Mutating a minibinder against a hydrogenase expression/formation protein

The target is a hydrogenase expression/formation protein from Gammaproteobacteria.

Target sequence: MSALIDRLTTEQGYPVAKLDTIDDLVAANDFLVLFFTNDPARCPESNDVAVILPELQWAFQNRFQVAVVDRESEQALKKRYPFNQWPALVVLQRGIPLEVISRVRDWAEYRAILEPLLVAGSQSEQPISNTRLS

Starting binder sequence: MDERERVFELLIEAYIERYARRGSSYERIERAIGRLWLDFFAERLGLNDPEAARFFRELFRRVYRRYLERQ

Computed backbone of the complex, before any changes:
């Protein structure tokens, strides 16, 4: 059990993704990031990602929701949303997997992956909107 | 701000527990987590580079000392 991962659901307020709740989470959120942690004792980078996720979400102006995958549901949800390496962030738009981010990355890598996905998905008529992300 | 410091303190503790048990030196552990600090936290706290390094070194030293006191 990791205090850093627990804080994501108990203090940050991120929902828990279970096999029986995933469809509701997908329906409620245009962009949803699933956080697959494995056992942090075997996969210590899960703690790094747990610390990064709120900062990353803030940097993208909350344009994606995060759900922490329930440990008992991890294998079932991995079959549905495949990835190869732990920990993993699976980026969904309206339930469709757009990208998998495995392992801990630096800031430039997260931006390079996420920025085009979120910009493309949010393209609309608002040139005056929140393009100031700093 | 205080909450981010507390969260990062927990991460430092997790690094120390994992890597000191495996015999890693103070300096190796410090280097491993210091990059994460610079990438994700220092700017958000409004720290310039020297302030960020000093803040991190102080935080890491404090957590490491606390770990040693528990041994």
């Amino acid at each position: 059990m990791s205090a850093l991962i627990d804080r994501l659901t108990t203090e940050q307020g991120y929902p828990v993704a279970k096999l029986d709740t995933i469809d509701d989470l997908v329906a409620a959120n245009d962009f949803l990031v699933l956080f697959f942690t494995n056992d942090p004792a075997r996969c210590p980078e899960s703690n790094d990602v747990a610390v990064i996720l709120p900062e990353l979400q803030w940097a993208f102006q909350n344009r994606f929701q995060v759900a922490v995958v329930d440990r008992e549901s991890e294998q079932a949800l991995k079959k549905r949303y495949p990835f190869n390496q732990w920990p993993a962030l699976v980026v969904l738009q309206r339930g469709i997997p757009l990208e998998v981010i495995s392992r801990v990355r630096d800031w430039a890598e997260y931006r390079a992956i996420l920025e085009p996905l979120l910009v493309a998905g949010s393209q609309s008529e608002q040139p005056i909107s929140n393009t100031r992300l700093s | 701000m205080d909450e981010r410091e507390r969260v990062f303190e927990l991460l430092i503790e997790a690094y120390i527990e994992r890597y000191a048990r495996r015999g890693s030196s103070y300096e190796r552990i410090e280097r491993a987590i210091g990059r994460l600090w610079l990438d994700f936290f220092a700017e958000r706290l409004g720290l310039n580079d020297p302030e960020a390094a000093r803040f991190f070194r102080e935080l890491f030293r404090r957590v490491y000392r606390r770990y040693l006191e528990r041994q």

All structures and binding effects described here are computed predictions, not experimental findings.

Problem: Predict the direction in which the binder mutation Phe40Met shifts affinity, with the starting design as the baseline.

Solution: Downward; predicted affinity drops. In the binder's second helix, Phe40 rests against target Ile52, Trp107 and Tyr110. The mutant cannot be placed reliably on the target, perhaps because flexible methionine fills this hydrophobic patch less well than a flat aromatic ring. Phe40 stays.

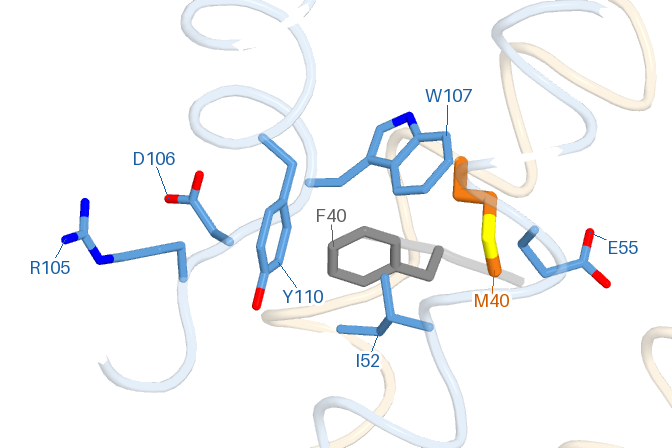
Phe40Met, with the old side chain in gray, the new one in orange, and target residues including Ile52, Trp107 and Tyr110 in blue. The close-ups each come from a single predicted structure, whose polar contacts are dashed; only those that persist from model to model count as bonds in the text.

Problem: Up, down, or flat: predicted binding after Glu3Arg?

Solution: Down. Glu3, in the binder's first helix, forms a salt bridge with target Arg7 but also lies near the negative target Glu11. Reversing its charge may trade one repulsion for another while sacrificing the bridge, although the mutant's placement is too uncertain to tell. The baseline is unchanged.

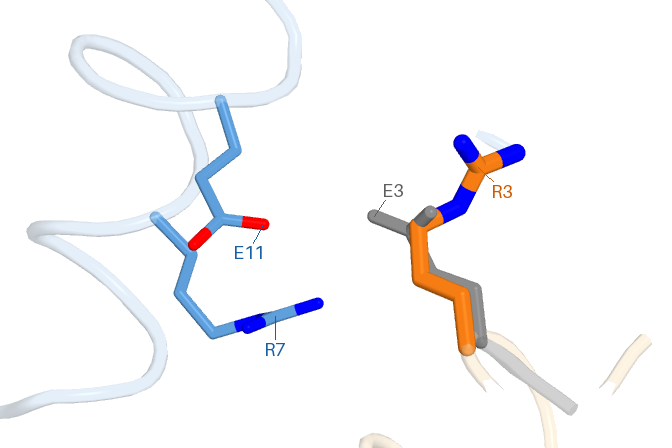
Glu3Arg, overlaid on the baseline's pose, with target Arg7 and Glu11.

Problem: Characterise the predicted binding outcome of Glu3Asn, Arg4Met and Arg18Glu together.

Solution: Greatly impaired binding is predicted. In the binder's first helix, Glu3 pairs with target Arg7, Arg4 pairs with target Glu55, and Arg18 only grazes target Pro44. The mutant has no dependable modelled interface. Its neutral replacements cannot form those salt bridges, a plausible cost, but no single mutation can be blamed. None is kept.

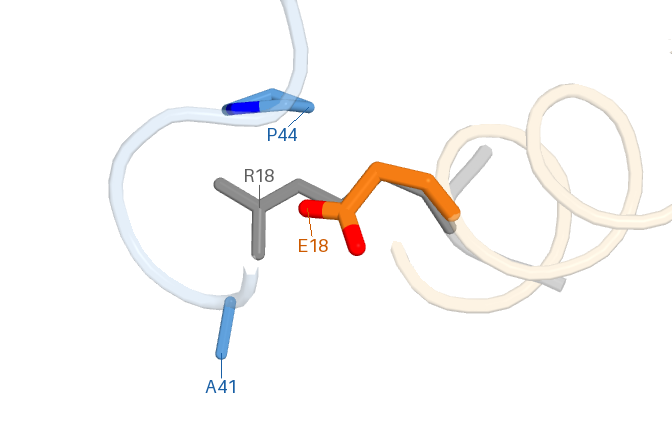
Arg18Glu, overlaid on the baseline's pose, with target Ala41 and Pro44.

Problem: Is the Leu10Glu mutant predicted to be a poorer binder of the target than the baseline?

Solution: Yes, a much poorer one. Leu10, in the binder's first helix, lies against target Leu4 and Arg7. Glutamate offers less hydrophobic surface, though it could pair with the arginine. With no trustworthy placement for the mutant, the contacts leave the loss unexplained. The baseline stands.

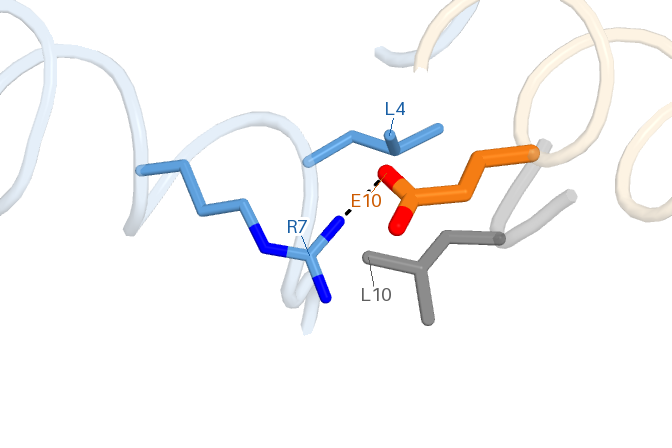
Leu10Glu beside target Leu4 and Arg7.

Problem: Is the mutant combining Leu10Glu, Tyr15Lys and Arg44Gln expected to be worse at binding than the baseline?

Solution: No, it is predicted to be better, and it becomes the baseline. Binder Glu10 still touches target Leu4 and adds a salt bridge to target Arg7. Further along the first helix, Lys15 forms a salt bridge with target Asp48, where tyrosine offers packing and a hydrogen bond. In the second helix, Gln44 leans on target Trp107, giving up arginine's bridge to target Glu55 and contact with target Trp58.

The binder also shifts. Its Phe8 meets target Val51, its Trp37 hydrogen-bonds to target Asp48, and its Leu36 moves from target Ile52 to Val104. Its Phe40 and Phe41 leave target Tyr110 and Val51, respectively. Since Leu10Glu alone is very harmful, its effect probably depends on the accompanying mutations and the new pose. Credit belongs to the combination.

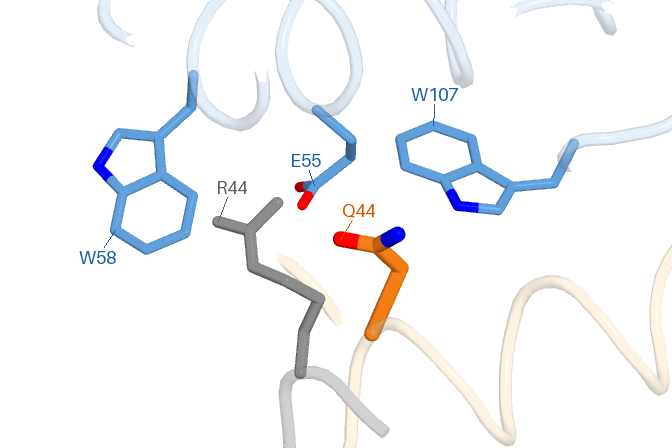
Arg44Gln with target Glu55, Trp58 and Trp107.

Problem: Assume Glu27Arg is introduced. Is binding to the target predicted to drop?

Solution: Yes, it is predicted to drop. Neither side chain at this second-helix position touches the target consistently, so the contacts give no explanation. An effect on the binder's own fold or overall charge is possible. Glu27 stays.

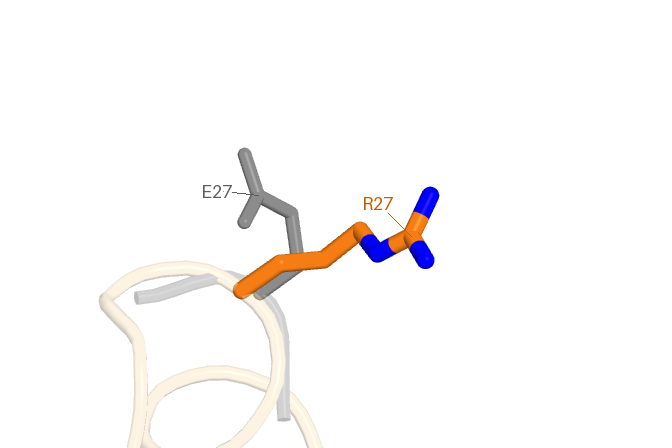
Glu27Arg, with no target residue near enough to draw.

Problem: Predict the direction in which Glu10Met, Leu36Lys and Glu43Arg together shift affinity.

Solution: Neither direction; predicted affinity is about the same. Binder Met10 touches target Ala3 and Leu4 but loses the bridge to target Arg7. Binder Lys36 exchanges packing against target Val104 and Asp106 for a bridge to target Asp48. Binder Arg43 stays against target Trp107 without glutamate's hydrogen bond.

Elsewhere, binder Glu3 and Arg6 pair with target Arg7 and Glu11, while binder Leu11 loses target Asn47 and Asp48, and binder Trp37 loses its hydrogen bond. Gains and losses seem to cancel, and the baseline is retained.

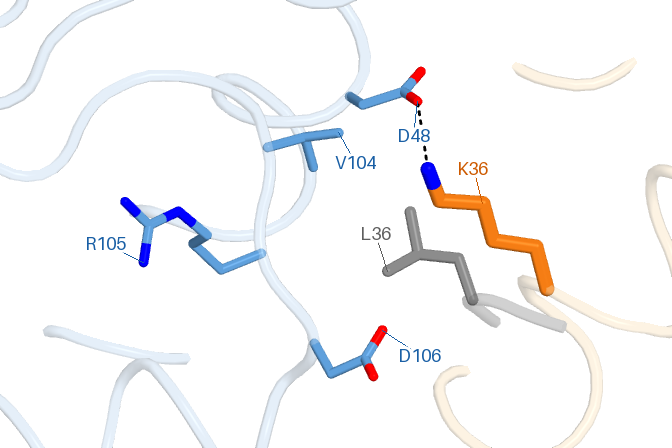
Leu36Lys with target Asp48, Val104, Arg105 and Asp106.

Problem: Up, down, or flat: predicted binding after Phe8Val?

Solution: Sharply down. Phe8, in the binder's first helix, covers target Val51, whereas the mutant finds no convincing position on the target. Valine may be too short to reach, and its branching near the backbone suits helices poorly. Phe8 stays.

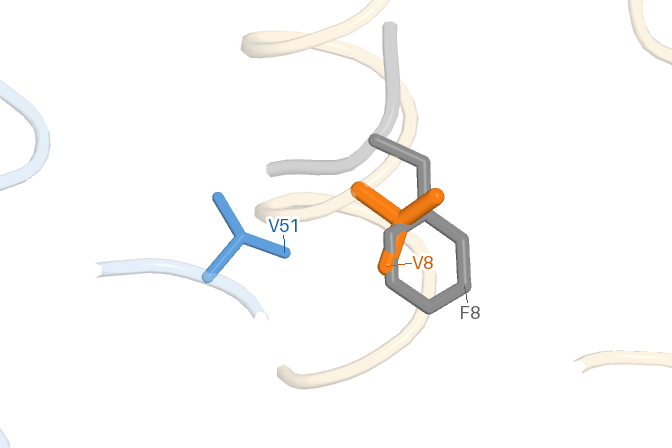
Phe8Val beside target Val51.

Problem: Characterise the predicted binding outcome of Val7Ile, Glu9Ala and Leu36Arg together.

Solution: Impaired binding is predicted. Binder Ile7 keeps valine's contact with target Val51 and also reaches target Arg7, while position 9 makes no lasting contact either way. Binder Arg36 replaces leucine's simple packing with a hydrogen bond to the backbone of target Val104 and a salt bridge to target Asp106. However, binder Trp37 loses its hold on target Asp48 and Val51, which may outweigh these gains. All three mutations are dropped.

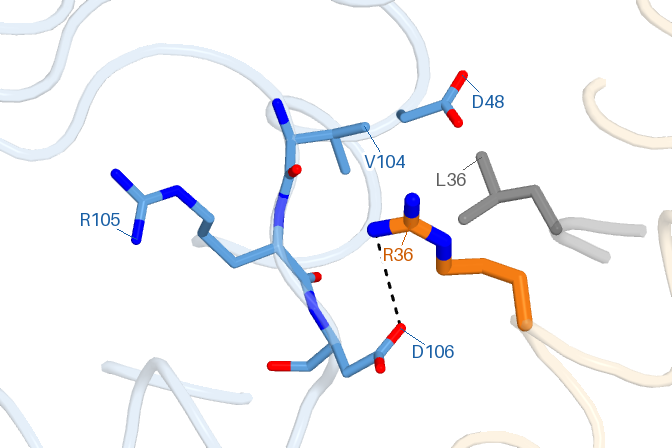
Leu36Arg with target Asp48, Val104, Arg105 and Asp106.

Problem: Is the mutant with Leu11Phe, Arg18Glu and Gln44Leu predicted to be a poorer binder than the baseline?

Solution: Yes, far poorer. In the baseline, Leu11 nestles among target Leu4, Asn47, Asp48 and Val51, Arg18 touches target Pro44, and Gln44 touches target Trp107. Phenylalanine may crowd the leucine's niche, but the mutant's pose is unresolved and the three effects cannot be separated. None is kept.

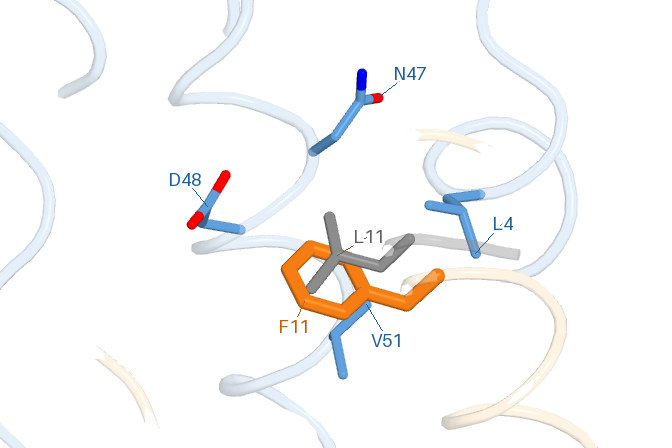
Leu11Phe among target Leu4, Asn47, Asp48 and Val51.

Problem: Is the Arg4His mutant expected to be worse at binding than the baseline?

Solution: Yes, much worse. Arg4, early in the binder's first helix, forms a salt bridge with target Glu55, which the shorter, mostly neutral histidine scarcely reaches. Binder Glu43 gains contact with target Arg111, and binder Gln44 leaves target Trp107. The lost bridge is the likeliest cause, and Arg4 stays.

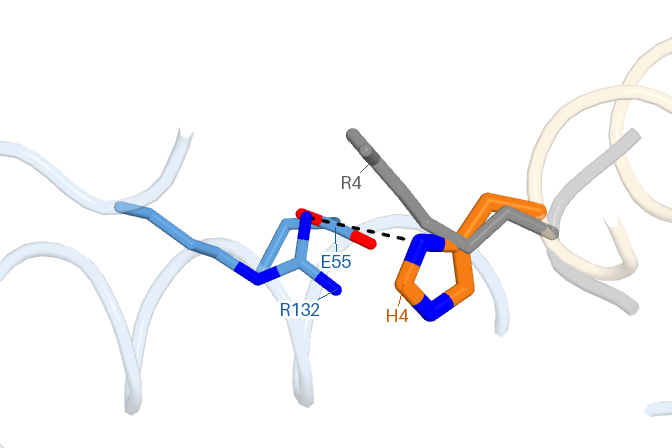
Arg4His with target Glu55 and Arg132.

Problem: Assume Glu3Asp, Glu10Ile and Leu36Lys are introduced. Is binding predicted to drop?

Solution: Yes, it is predicted to drop steeply. In the baseline, Glu3 lies near target Glu11, Glu10 engages target Leu4 and Arg7, and Leu36 rests on target Val104 and Asp106. The mutant's contacts cannot be assigned reliably. Isoleucine cannot form a salt bridge, but neither can methionine in the tolerated mutant carrying Glu10Met and Leu36Lys, so that loss is an incomplete explanation. The baseline stands.

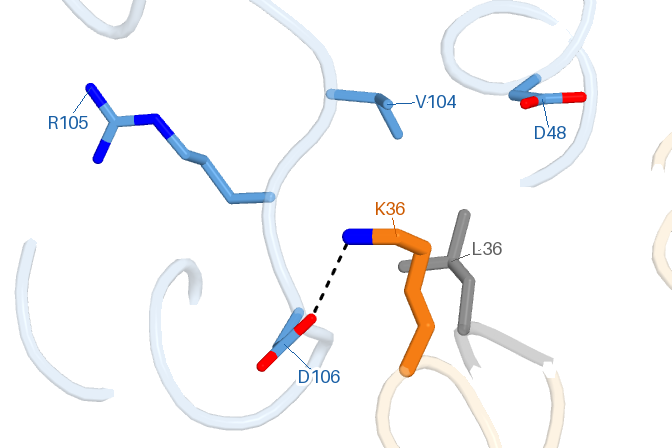
Leu36Lys near target Asp48, Val104, Arg105 and Asp106.

Problem: Predict the direction in which Arg18His shifts affinity for the target.

Solution: Upward; predicted affinity rises greatly, and this mutant becomes the baseline. Both side chains at this first-helix position rest against target Pro44, and binder Gln44 loses contact with target Trp107, so the contacts do not account for the gain. A compact, largely uncharged ring may suit proline better than a long, charged chain does.

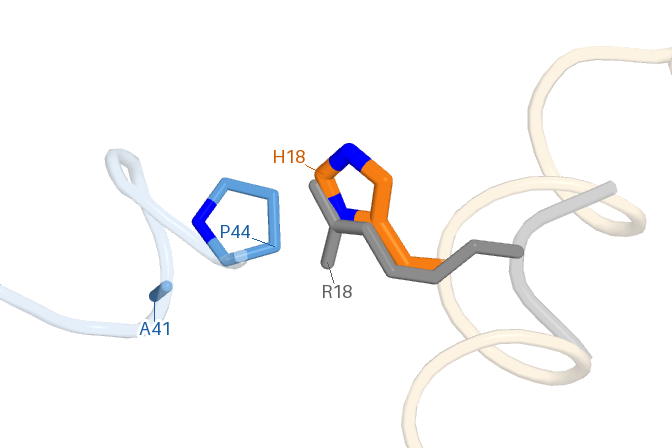
Arg18His beside target Ala41 and Pro44.

Problem: Up, down, or flat: predicted binding after Glu3Gln?

Solution: Essentially flat. Binder Glu3 sits near the similarly charged target Glu11, while glutamine makes no persistent contact. Removing the charge brings no clear benefit, suggesting that this repulsion costs little in the current pose. Glu3 stays.

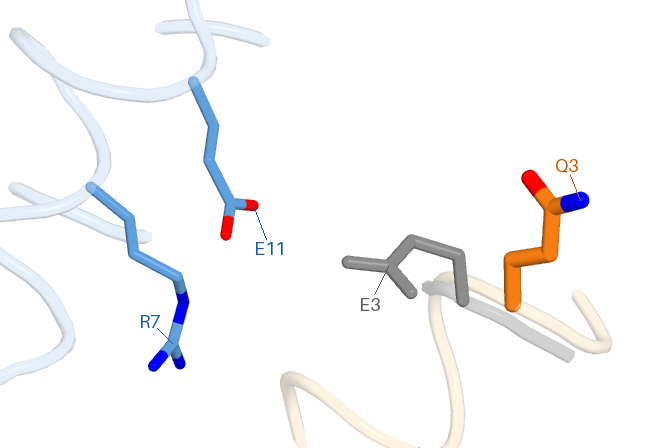
Glu3Gln with target Arg7 and Glu11.

Problem: Characterise the predicted binding outcome of Phe8Leu, Lys15Ala and Leu36Ile together.

Solution: Severely impaired binding is predicted. In the baseline, Phe8 covers target Val51, Lys15 pairs with target Asp48, and Leu36 fits between that aspartate and the target's Val104 to Asp106 loop. No credible pose emerges for the mutant. Losing both an aromatic ring and a salt bridge could explain this, though each mutation's share is unknown. None is kept.

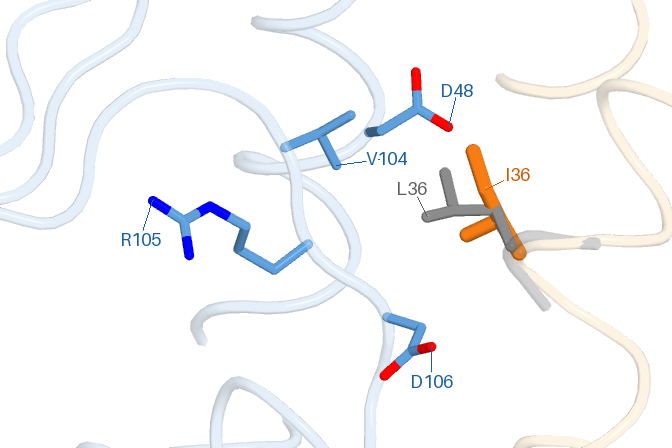
Leu36Ile, overlaid on the baseline's pose, with target Asp48, Val104, Arg105 and Asp106.

Problem: Is the mutant with Leu36Arg alone predicted to be a poorer binder than the baseline?

Solution: Yes, a far poorer one. Binder Arg36 keeps contact with target Val104 and gains a salt bridge to target Asp106, but loses leucine's packing against target Asp48, Arg105 and Asp106. A close fit apparently matters more here than an added charge pair. Leu36 stays.

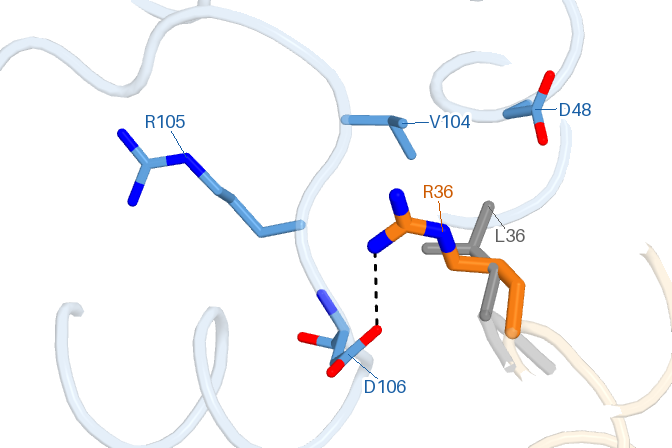
Leu36Arg near target Asp48, Val104, Arg105 and Asp106.

The best design carries Leu10Glu, Tyr15Lys, Arg18His and Arg44Gln. It is predicted to bind far better than the starting design, with a confidently modelled interface.

Final binder sequence: MDERERVFEELIEAKIEHYARRGSSYERIERAIGRLWLDFFAEQLGLNDPEAARFFRELFRRVYRRYLERQ

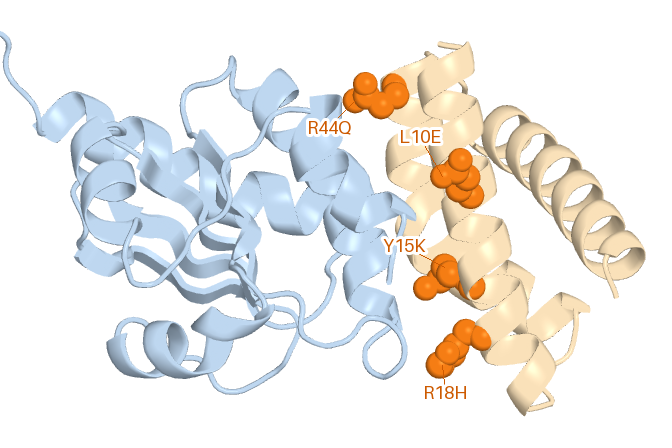
The final complex, with the target in pale blue, the binder in pale orange, and side chains that differ from the start as orange spheres.

Against this target, the predictions favor a hydrophobic center bordered by matched charges. On the binder's first helix, Val7, aromatic Phe8 and Leu11 gather around target Val51. Beside them, binder Arg4, Glu10 and Lys15 pair with target Glu55, Arg7 and Asp48, respectively. A long positive side chain is favored at position 4, while Glu10 and Lys15 are supported only in combination with Gln44. At position 18, facing target Pro44, histidine is strongly favored over arginine.

On the second helix, the predictions favor leucine at position 36 against the target's loop, and phenylalanine over methionine at position 40 beside target Trp107. Binder Trp37 and Glu43 hydrogen-bond to target Asp48 and Trp107, though neither is tested alone. The predictions discourage shrinking binder Phe8 or Arg4, placing arginine at position 36 despite its salt bridge, and assuming that a charge reversal away from the interface, such as Glu27Arg, is harmless.